The target is a bacterial TGS domain-containing protein: MSIRVKWFPTLVKRTHSKQPETTVEWREGLTPLAIFTGEGFSEVDAEAVMVVVNDQQASMATPLTDGDRVEFLVSIQGG

The starting nanobody, numbered sequentially rather than by an antibody scheme: QVQLQESGGGLVQPGGSLRLSCAASGSTSRLNGMGWYRQVPGKERELVATIYSNGVTVFADSARGRFTISRGNAKNTVYLQMNNLKPEDTAVYYCWSQGFREIDPGTWGQGTQVTVSS

The predicted pose of the binder on its target:
């Protein structure tokens, strides 16, 4: 079973995969941070990135569940 | 300096299986990611699967559910198990490796031909 991952366009260019959407194999304990750093980003980079899990903002440390959808967005302050 | 050597390609009938291997050699430092891309003539190389040092595996939609990726105990070898092969899987499969930072250039192997046909 798997995690669906989407990357904001400016982030895609910095990933190793260079794919705007990818599938990641779920395992117990998987977090958005692990996915993020696996693609070559630093933990400092994470401070400027918002993560959304199943359409709700979440923490980079949020444990993922099989079938979750994860999006990495640039932090946009609008409200 | 890292060299990648692929093996395991070949001719297989539709529905069959192949296992590709890729070994990194040379002055290998710790690699973050190793994986596979493939190229059909006239198209750009496309991701098949990658496994990173933190255990994360990434797959293209075309490979999901049919292919698995793993690495050997020394983490300098990666394997791609391809099951239920289809004619559209016919391509040159390239091993790819990457350092820890996103800006580090990747290293490519020479490629191994996979042909799915009767």
């Amino acid at each position: 079973m798997s995690i669906r991952v989407k990357w904001f366009p400016t982030l895609v260019k910095r990933t190793h995969s260079k794919q705007p959407e990818t599938t990641v194999e779920w395992r117990e304990g998987l977090t958005p941070l692990a996915i993020f750093t696996g693609e070559g980003f630093s933990e400092v980079d994470a401070e400027a990135v918002m993560v959304v899990v199943n359409d709700q903002q979440a923490s980079m440390a949020t444990p993922l569940t099989d079938g979750d959808r994860v999006e990495f967005l640039v932090s946009i302050q609008g409200g | 300096q890292v060299q990648l050597q692929e093996s395991g390609g070949g001719l297989v009938q539709p529905g069959g299986s192949l296992r590709l291997s890729c070994a990194a050699s040379g002055s290998t430092s710790r690699l973050n990611g190793m994986g596979w891309y493939r190229q059909v003539p006239g198209k750009e190389r496309e991701l098949v699967a990658t496994i990173y040092s933190n255990g994360v595996t990434v797959f293209a939609d075309s490979a999901r559910g049919r292919f698995t990726i793993s690495r050997g105990n020394a983490k300098n070898t990666v394997y791609l198990q391809m099951n239920n092969l289809k004619p559209e899987d016919t391509a040159v499969y390239y091993c790819w490796s990457q350092g820890f930072r996103e800006i580090d250039p990747g290293t490519w192997g020479q490629g191994t031909q996979v042909t799915v046909s009767s």

All structures and binding outcomes here are computed predictions, not experimental measurements.

Round 1 tries G99I+F100L in CDR3, where Gly99 grazes target His16 and Phe100 grazes target His16 and Gly40. For this variant, predicted affinity holds about steady, so the starting design remains the template, the best design so far. Neither new residue makes a lasting contact, and gains and losses elsewhere may cancel out.

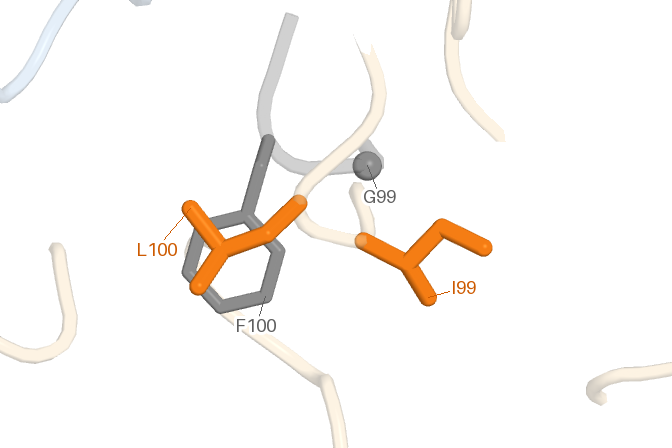
G99I+F100L, with old side chains gray and new ones orange; target residues, otherwise blue, are too distant to appear. These views use one predicted model apiece and draw its polar contacts as dashes; a bond that most other predictions lack is treated as absent in the text.

Round 2 is N32G+Y52I. In CDR1, Asn32 hydrogen-bonds to the target's Gly38 backbone. In CDR2, Tyr52 lies against target His16, Gly38 and Glu39, hydrogen-bonding to the last. Against the target, the pair makes for a far worse predicted binder, which cannot be placed reliably. Losing the ring or either hydrogen bond could be responsible.

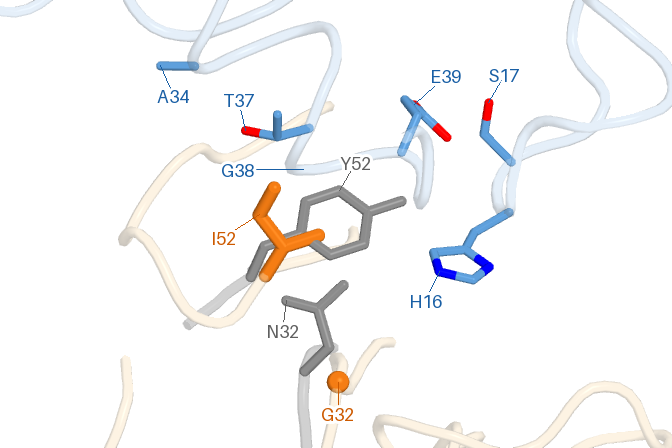
N32G+Y52I laid onto the template's pose, near target His16, Gly38 and Glu39.

Round 3, G55R+F59Y, alters two CDR2 residues that hydrogen-bond through their backbones, Gly55 to target Arg27 and Phe59 to target Thr23. The binder bearing them is predicted to engage less tightly than the template does. Its pose is uncertain, but an arginine near target Arg27 might be repelled, or the loop may need glycine's flexibility.

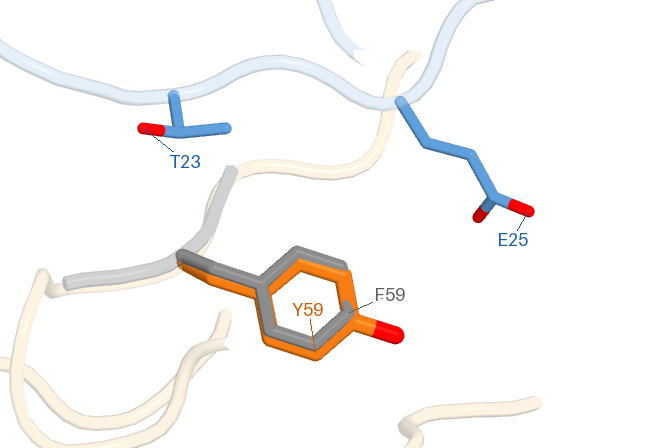
F59Y beside target Thr23 and Glu25.

Round 4 brings N54L+T57K to CDR2. Asn54 hydrogen-bonds to target Arg27 and the target's Ala34 backbone, while Thr57 holds target Glu25 through both backbone and side chain. Once these are introduced, the modelled binder becomes much weaker, with no dependable pose. Leucine cannot replace the amide's hydrogen bonding, and any attraction between lysine and target Glu25 seems insufficient to compensate.

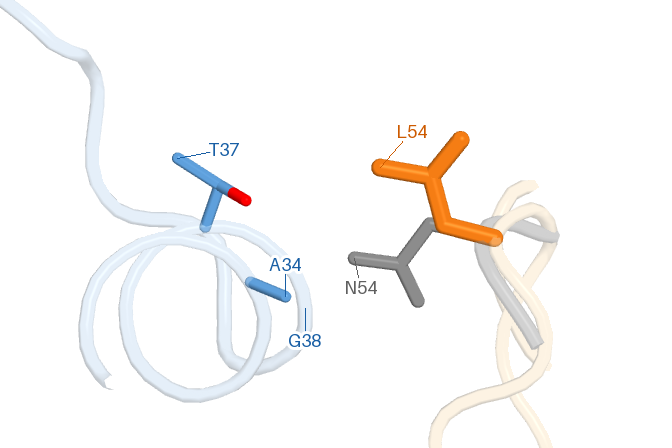
N54L laid onto the template's pose, near target Ala34, Thr37 and Gly38.

Round 5 tests T57N alone, at the threonine paired with target Glu25. Should the binder carry it, affinity is expected to rise, and this becomes the template. Asn57 keeps both the backbone pairing and the side-chain hydrogen bond. The contacts don't explain the gain, though the amide may meet the carboxylate at a better angle.

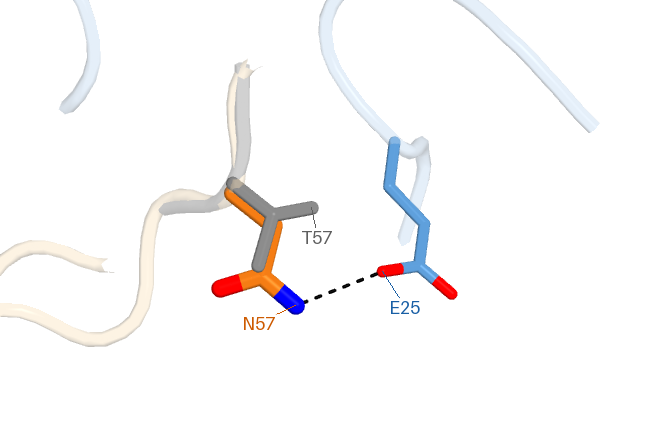
T57N beside target Glu25.

Round 6 is V56W+N57L. In CDR2, Val56 rests against target Val24 and Ala34, and Asn57 bonds to target Glu25. The computed effect on binding, judged against the template, is a large reduction. No clear pose emerges. Tryptophan probably overfills the valine's space, and leucine's side chain offers the glutamate no hydrogen bond.

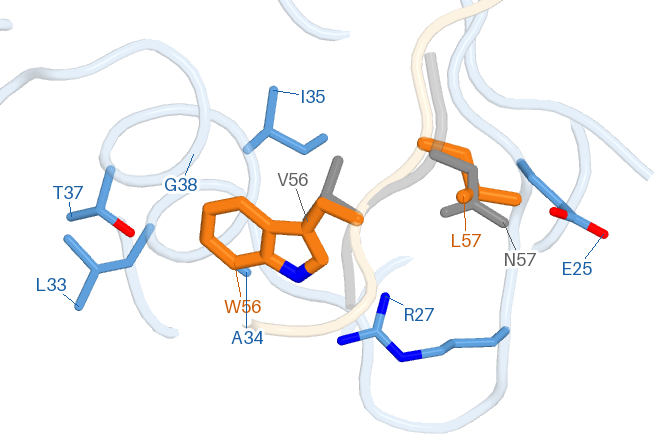
V56W+N57L laid onto the template's pose, near target Glu25, Ala34 and Ile35.

Round 7 combines Y52F+Q98T. Tyr52 covers target His16, Gly38 and Glu39, and Gln98 in CDR3 leans on the same histidine. For this variant, predicted affinity improves, and both changes join the template. Phe52 keeps the packing without the hydrogen bond to target Glu39, suggesting that the ring matters more than the hydroxyl. Thr98 still touches target His16 and adds a hydrogen bond to it. Either change could supply the gain.

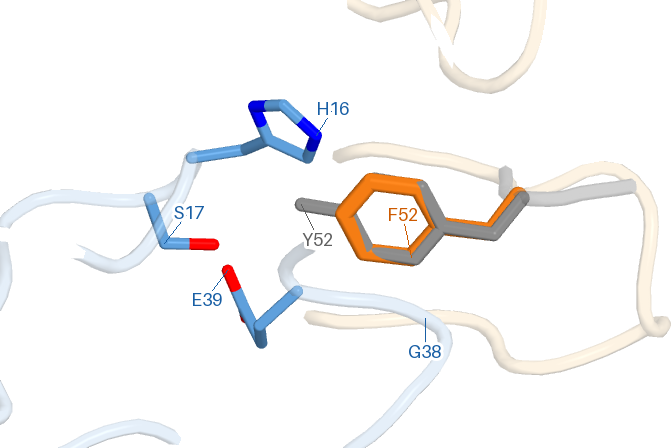
Y52F among target His16, Ser17, Gly38 and Glu39.

Round 8 tries N57G+V58I, where Asn57 bonds to target Glu25 and its CDR2 neighbour Val58 sits against target Thr22. The pair makes for a worse predicted binder. Gly57 retains only the backbone pairing, and Ile58 merely brushes the target. The missing side-chain bond, a floppier strand or looser packing could each contribute.

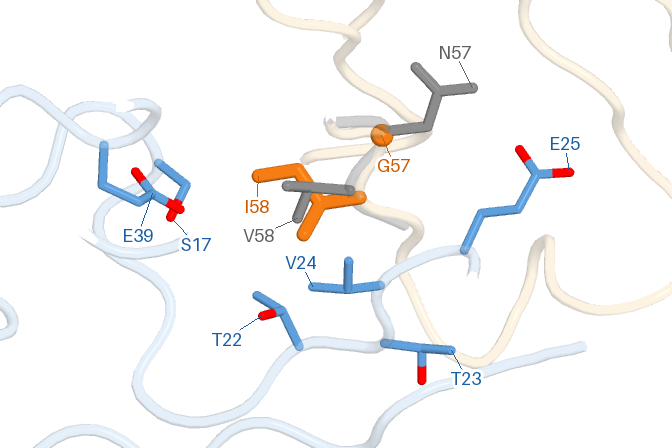
N57G+V58I along target Thr22, Thr23, Val24 and Glu25.

Round 9 is V58I+R101T. Val58 contacts target Thr22, while Arg101 in CDR3 skims target His16 and Gly40. The binder bearing both is expected to engage less tightly than the template does. Ile58 now meets target Thr22 and Glu39, and Thr101 stays peripheral, so the contacts leave the decline unexplained.

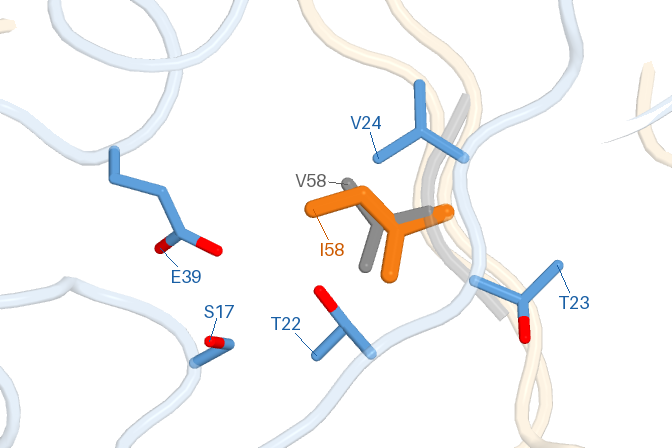
V58I near target Thr22, Val24 and Glu39.

Round 10 introduces N32T+G106Y. Asn32 bonds to the target's Gly38 backbone, and Gly106 in CDR3 has no stable contact. With both in place, the modelled binder becomes tighter and takes over as the template. Tyr106 lies against target His16 and hydrogen-bonds to it, and framework Arg64 gains packing with target Arg4. These additions plausibly outweigh the lost bond at position 32 and a lost salt bridge from binder Glu102 to target Arg14, although neither change is tested alone.

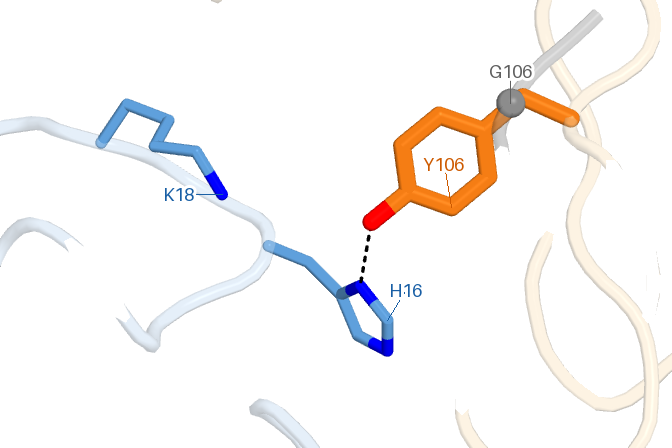
G106Y beside target His16 and Lys18.

Round 11 is F52V+F59W. Phe52 spans target His16, Gly38 and Glu39, and Phe59 pairs backbones with target Thr23. Should the binder carry both, its predicted affinity will fall sharply. Its placement is unreliable, but valine likely covers too little of the ring's patch, and tryptophan may be too bulky.

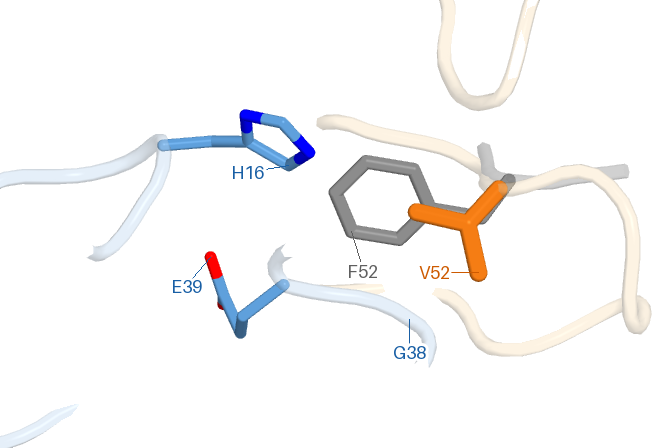
F52V with target His16, Gly38 and Glu39.

Round 12, N57F+F59H, replaces the residues paired with target Glu25 and Thr23. The computed effect on binding, relative to the template, is a reduction. Both backbone pairings survive, but the side-chain bond to target Glu25 disappears. That loss is a plausible cause, though His59 may share the blame.

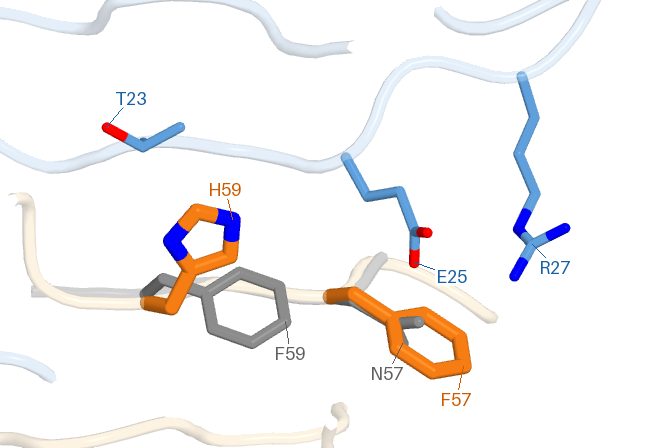
N57F+F59H near target Thr23, Glu25 and Arg27.

Round 13 tries F52I+V58M, replacing the ring over target His16, Gly38 and Glu39 and the valine against target Thr22. For this variant, predicted affinity declines steeply, and no trustworthy pose is found. This again suggests that position 52 needs a flat aromatic face, although every aliphatic replacement so far comes with a second change.

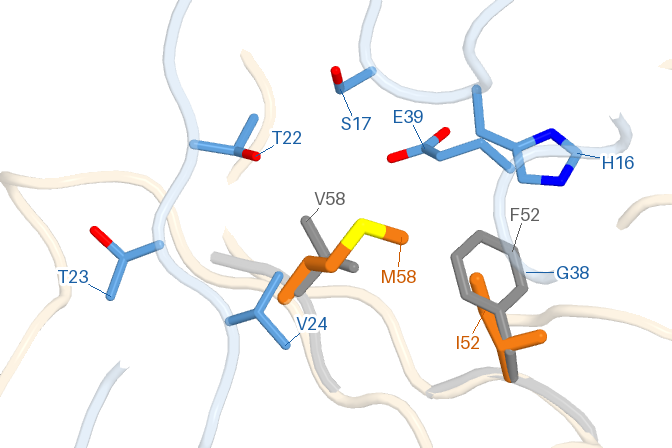
F52I+V58M near target His16, Thr22, Gly38 and Glu39.

Round 14 tests N54S, where Asn54 hydrogen-bonds to the target's Ala34 backbone. This single change makes for a far worse predicted binder. Ser54 holds no persistent contact. Serine is polar too, but probably too short to reach the same backbone.

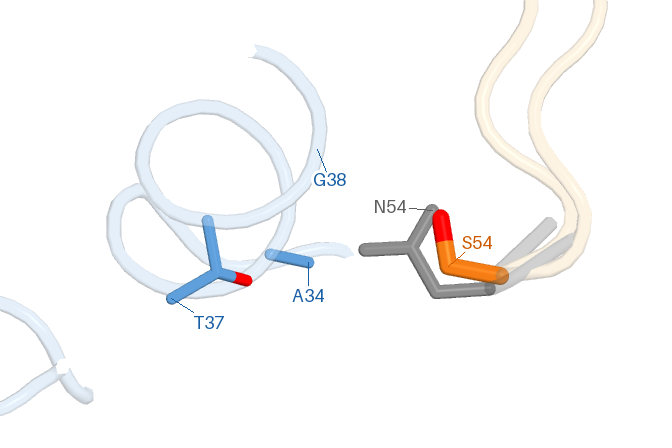
N54S near target Ala34, Thr37 and Gly38.

Round 15 is V56L, at a valine now nestled against target Ala34 and Ile35. The binder bearing it is predicted to engage far less tightly than the template does. Leu56 contacts target Val24 and Ile35 instead, and binder Arg64 loses its packing with target Arg4. Both side chains are hydrophobic, so size and branching seem to decide the fit.

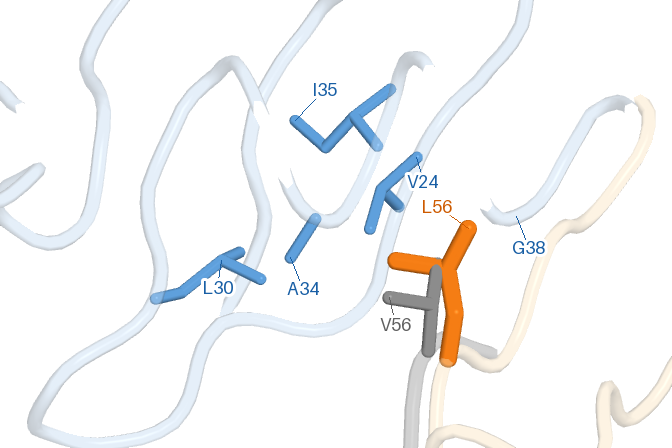
V56L among target Val24, Leu30, Ala34 and Ile35.

Round 16 applies V56Y+F59Q to that same valine and to the phenylalanine paired with target Thr23. Once they are introduced, the modelled binder becomes much weaker and has no well-defined pose. Crowding at position 56 would fit the leucine and tryptophan results, though Gln59 may also contribute.

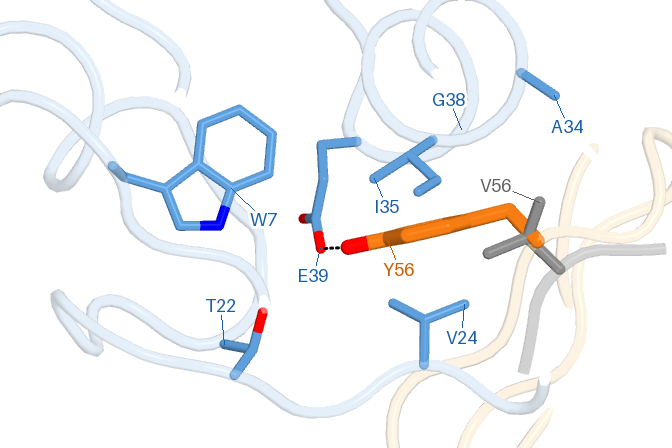
V56Y near target Trp7, Val24, Ala34 and Ile35.

Round 17 tries F52Y+Y106K. Both existing rings touch target His16, and Tyr106 also hydrogen-bonds to it. The predicted effect on binding, judged against the template, is a reduction. Tyr52 preserves the packing, whereas Lys106 gives up the histidine and puts a positive charge near target Lys18, making it the likelier cause.

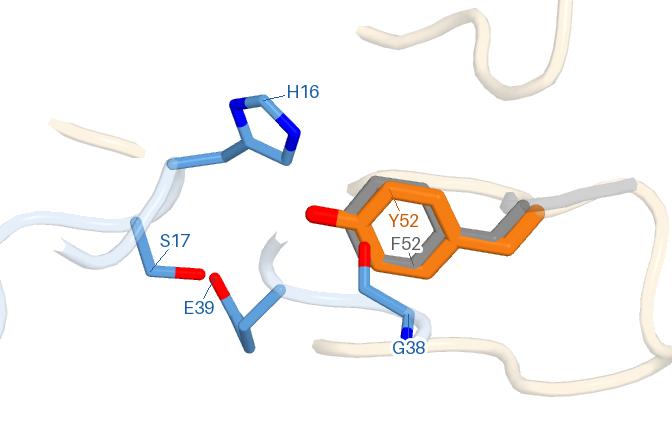
F52Y among target His16, Ser17, Gly38 and Glu39.

The best design is the round 10 template, carrying N32T+Y52F+T57N+Q98T+G106Y. It is predicted to bind far better than the start, with moderate confidence in the modelled interface.

Its sequence: QVQLQESGGGLVQPGGSLRLSCAASGSTSRLTGMGWYRQVPGKERELVATIFSNGVNVFADSARGRFTISRGNAKNTVYLQMNNLKPEDTAVYYCWSTGFREIDPYTWGQGTQVTVSS

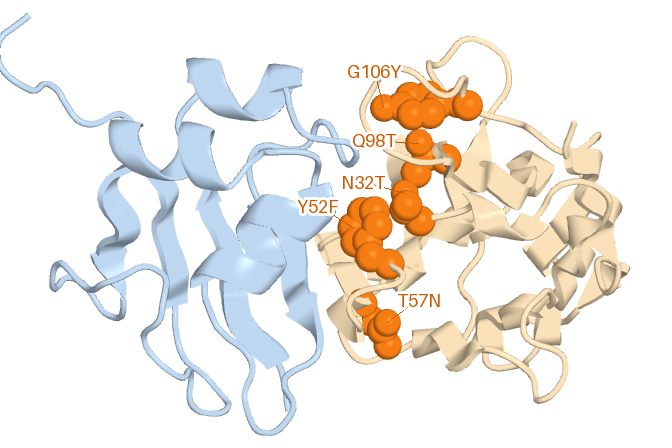
The final complex, target pale blue and binder pale orange, with side chains that differ from the start as orange spheres.

The predictions favor a binder whose CDR2 pairs backbones with the target strand, through position 57 at target Glu25 and position 59 at target Thr23. Single changes give the firmest preferences: asparagine over threonine at 57 for the glutamate, asparagine over serine at 54 to reach the target's Ala34 backbone, and compact valine over leucine at 56 against target Ala34 and Ile35.

Paired changes suggest surrounding target His16 with aromatic rings at binder positions 52 and 106, alongside binder Trp96 and Thr98. They also offer no reason to replace the binder's Gly55, Val58 or Phe59. The predictions disfavor extra bulk at 56, an aliphatic residue at 52, loss of the side-chain hydrogen bonds at 54 or 57, and probably positive charge beside target Lys18.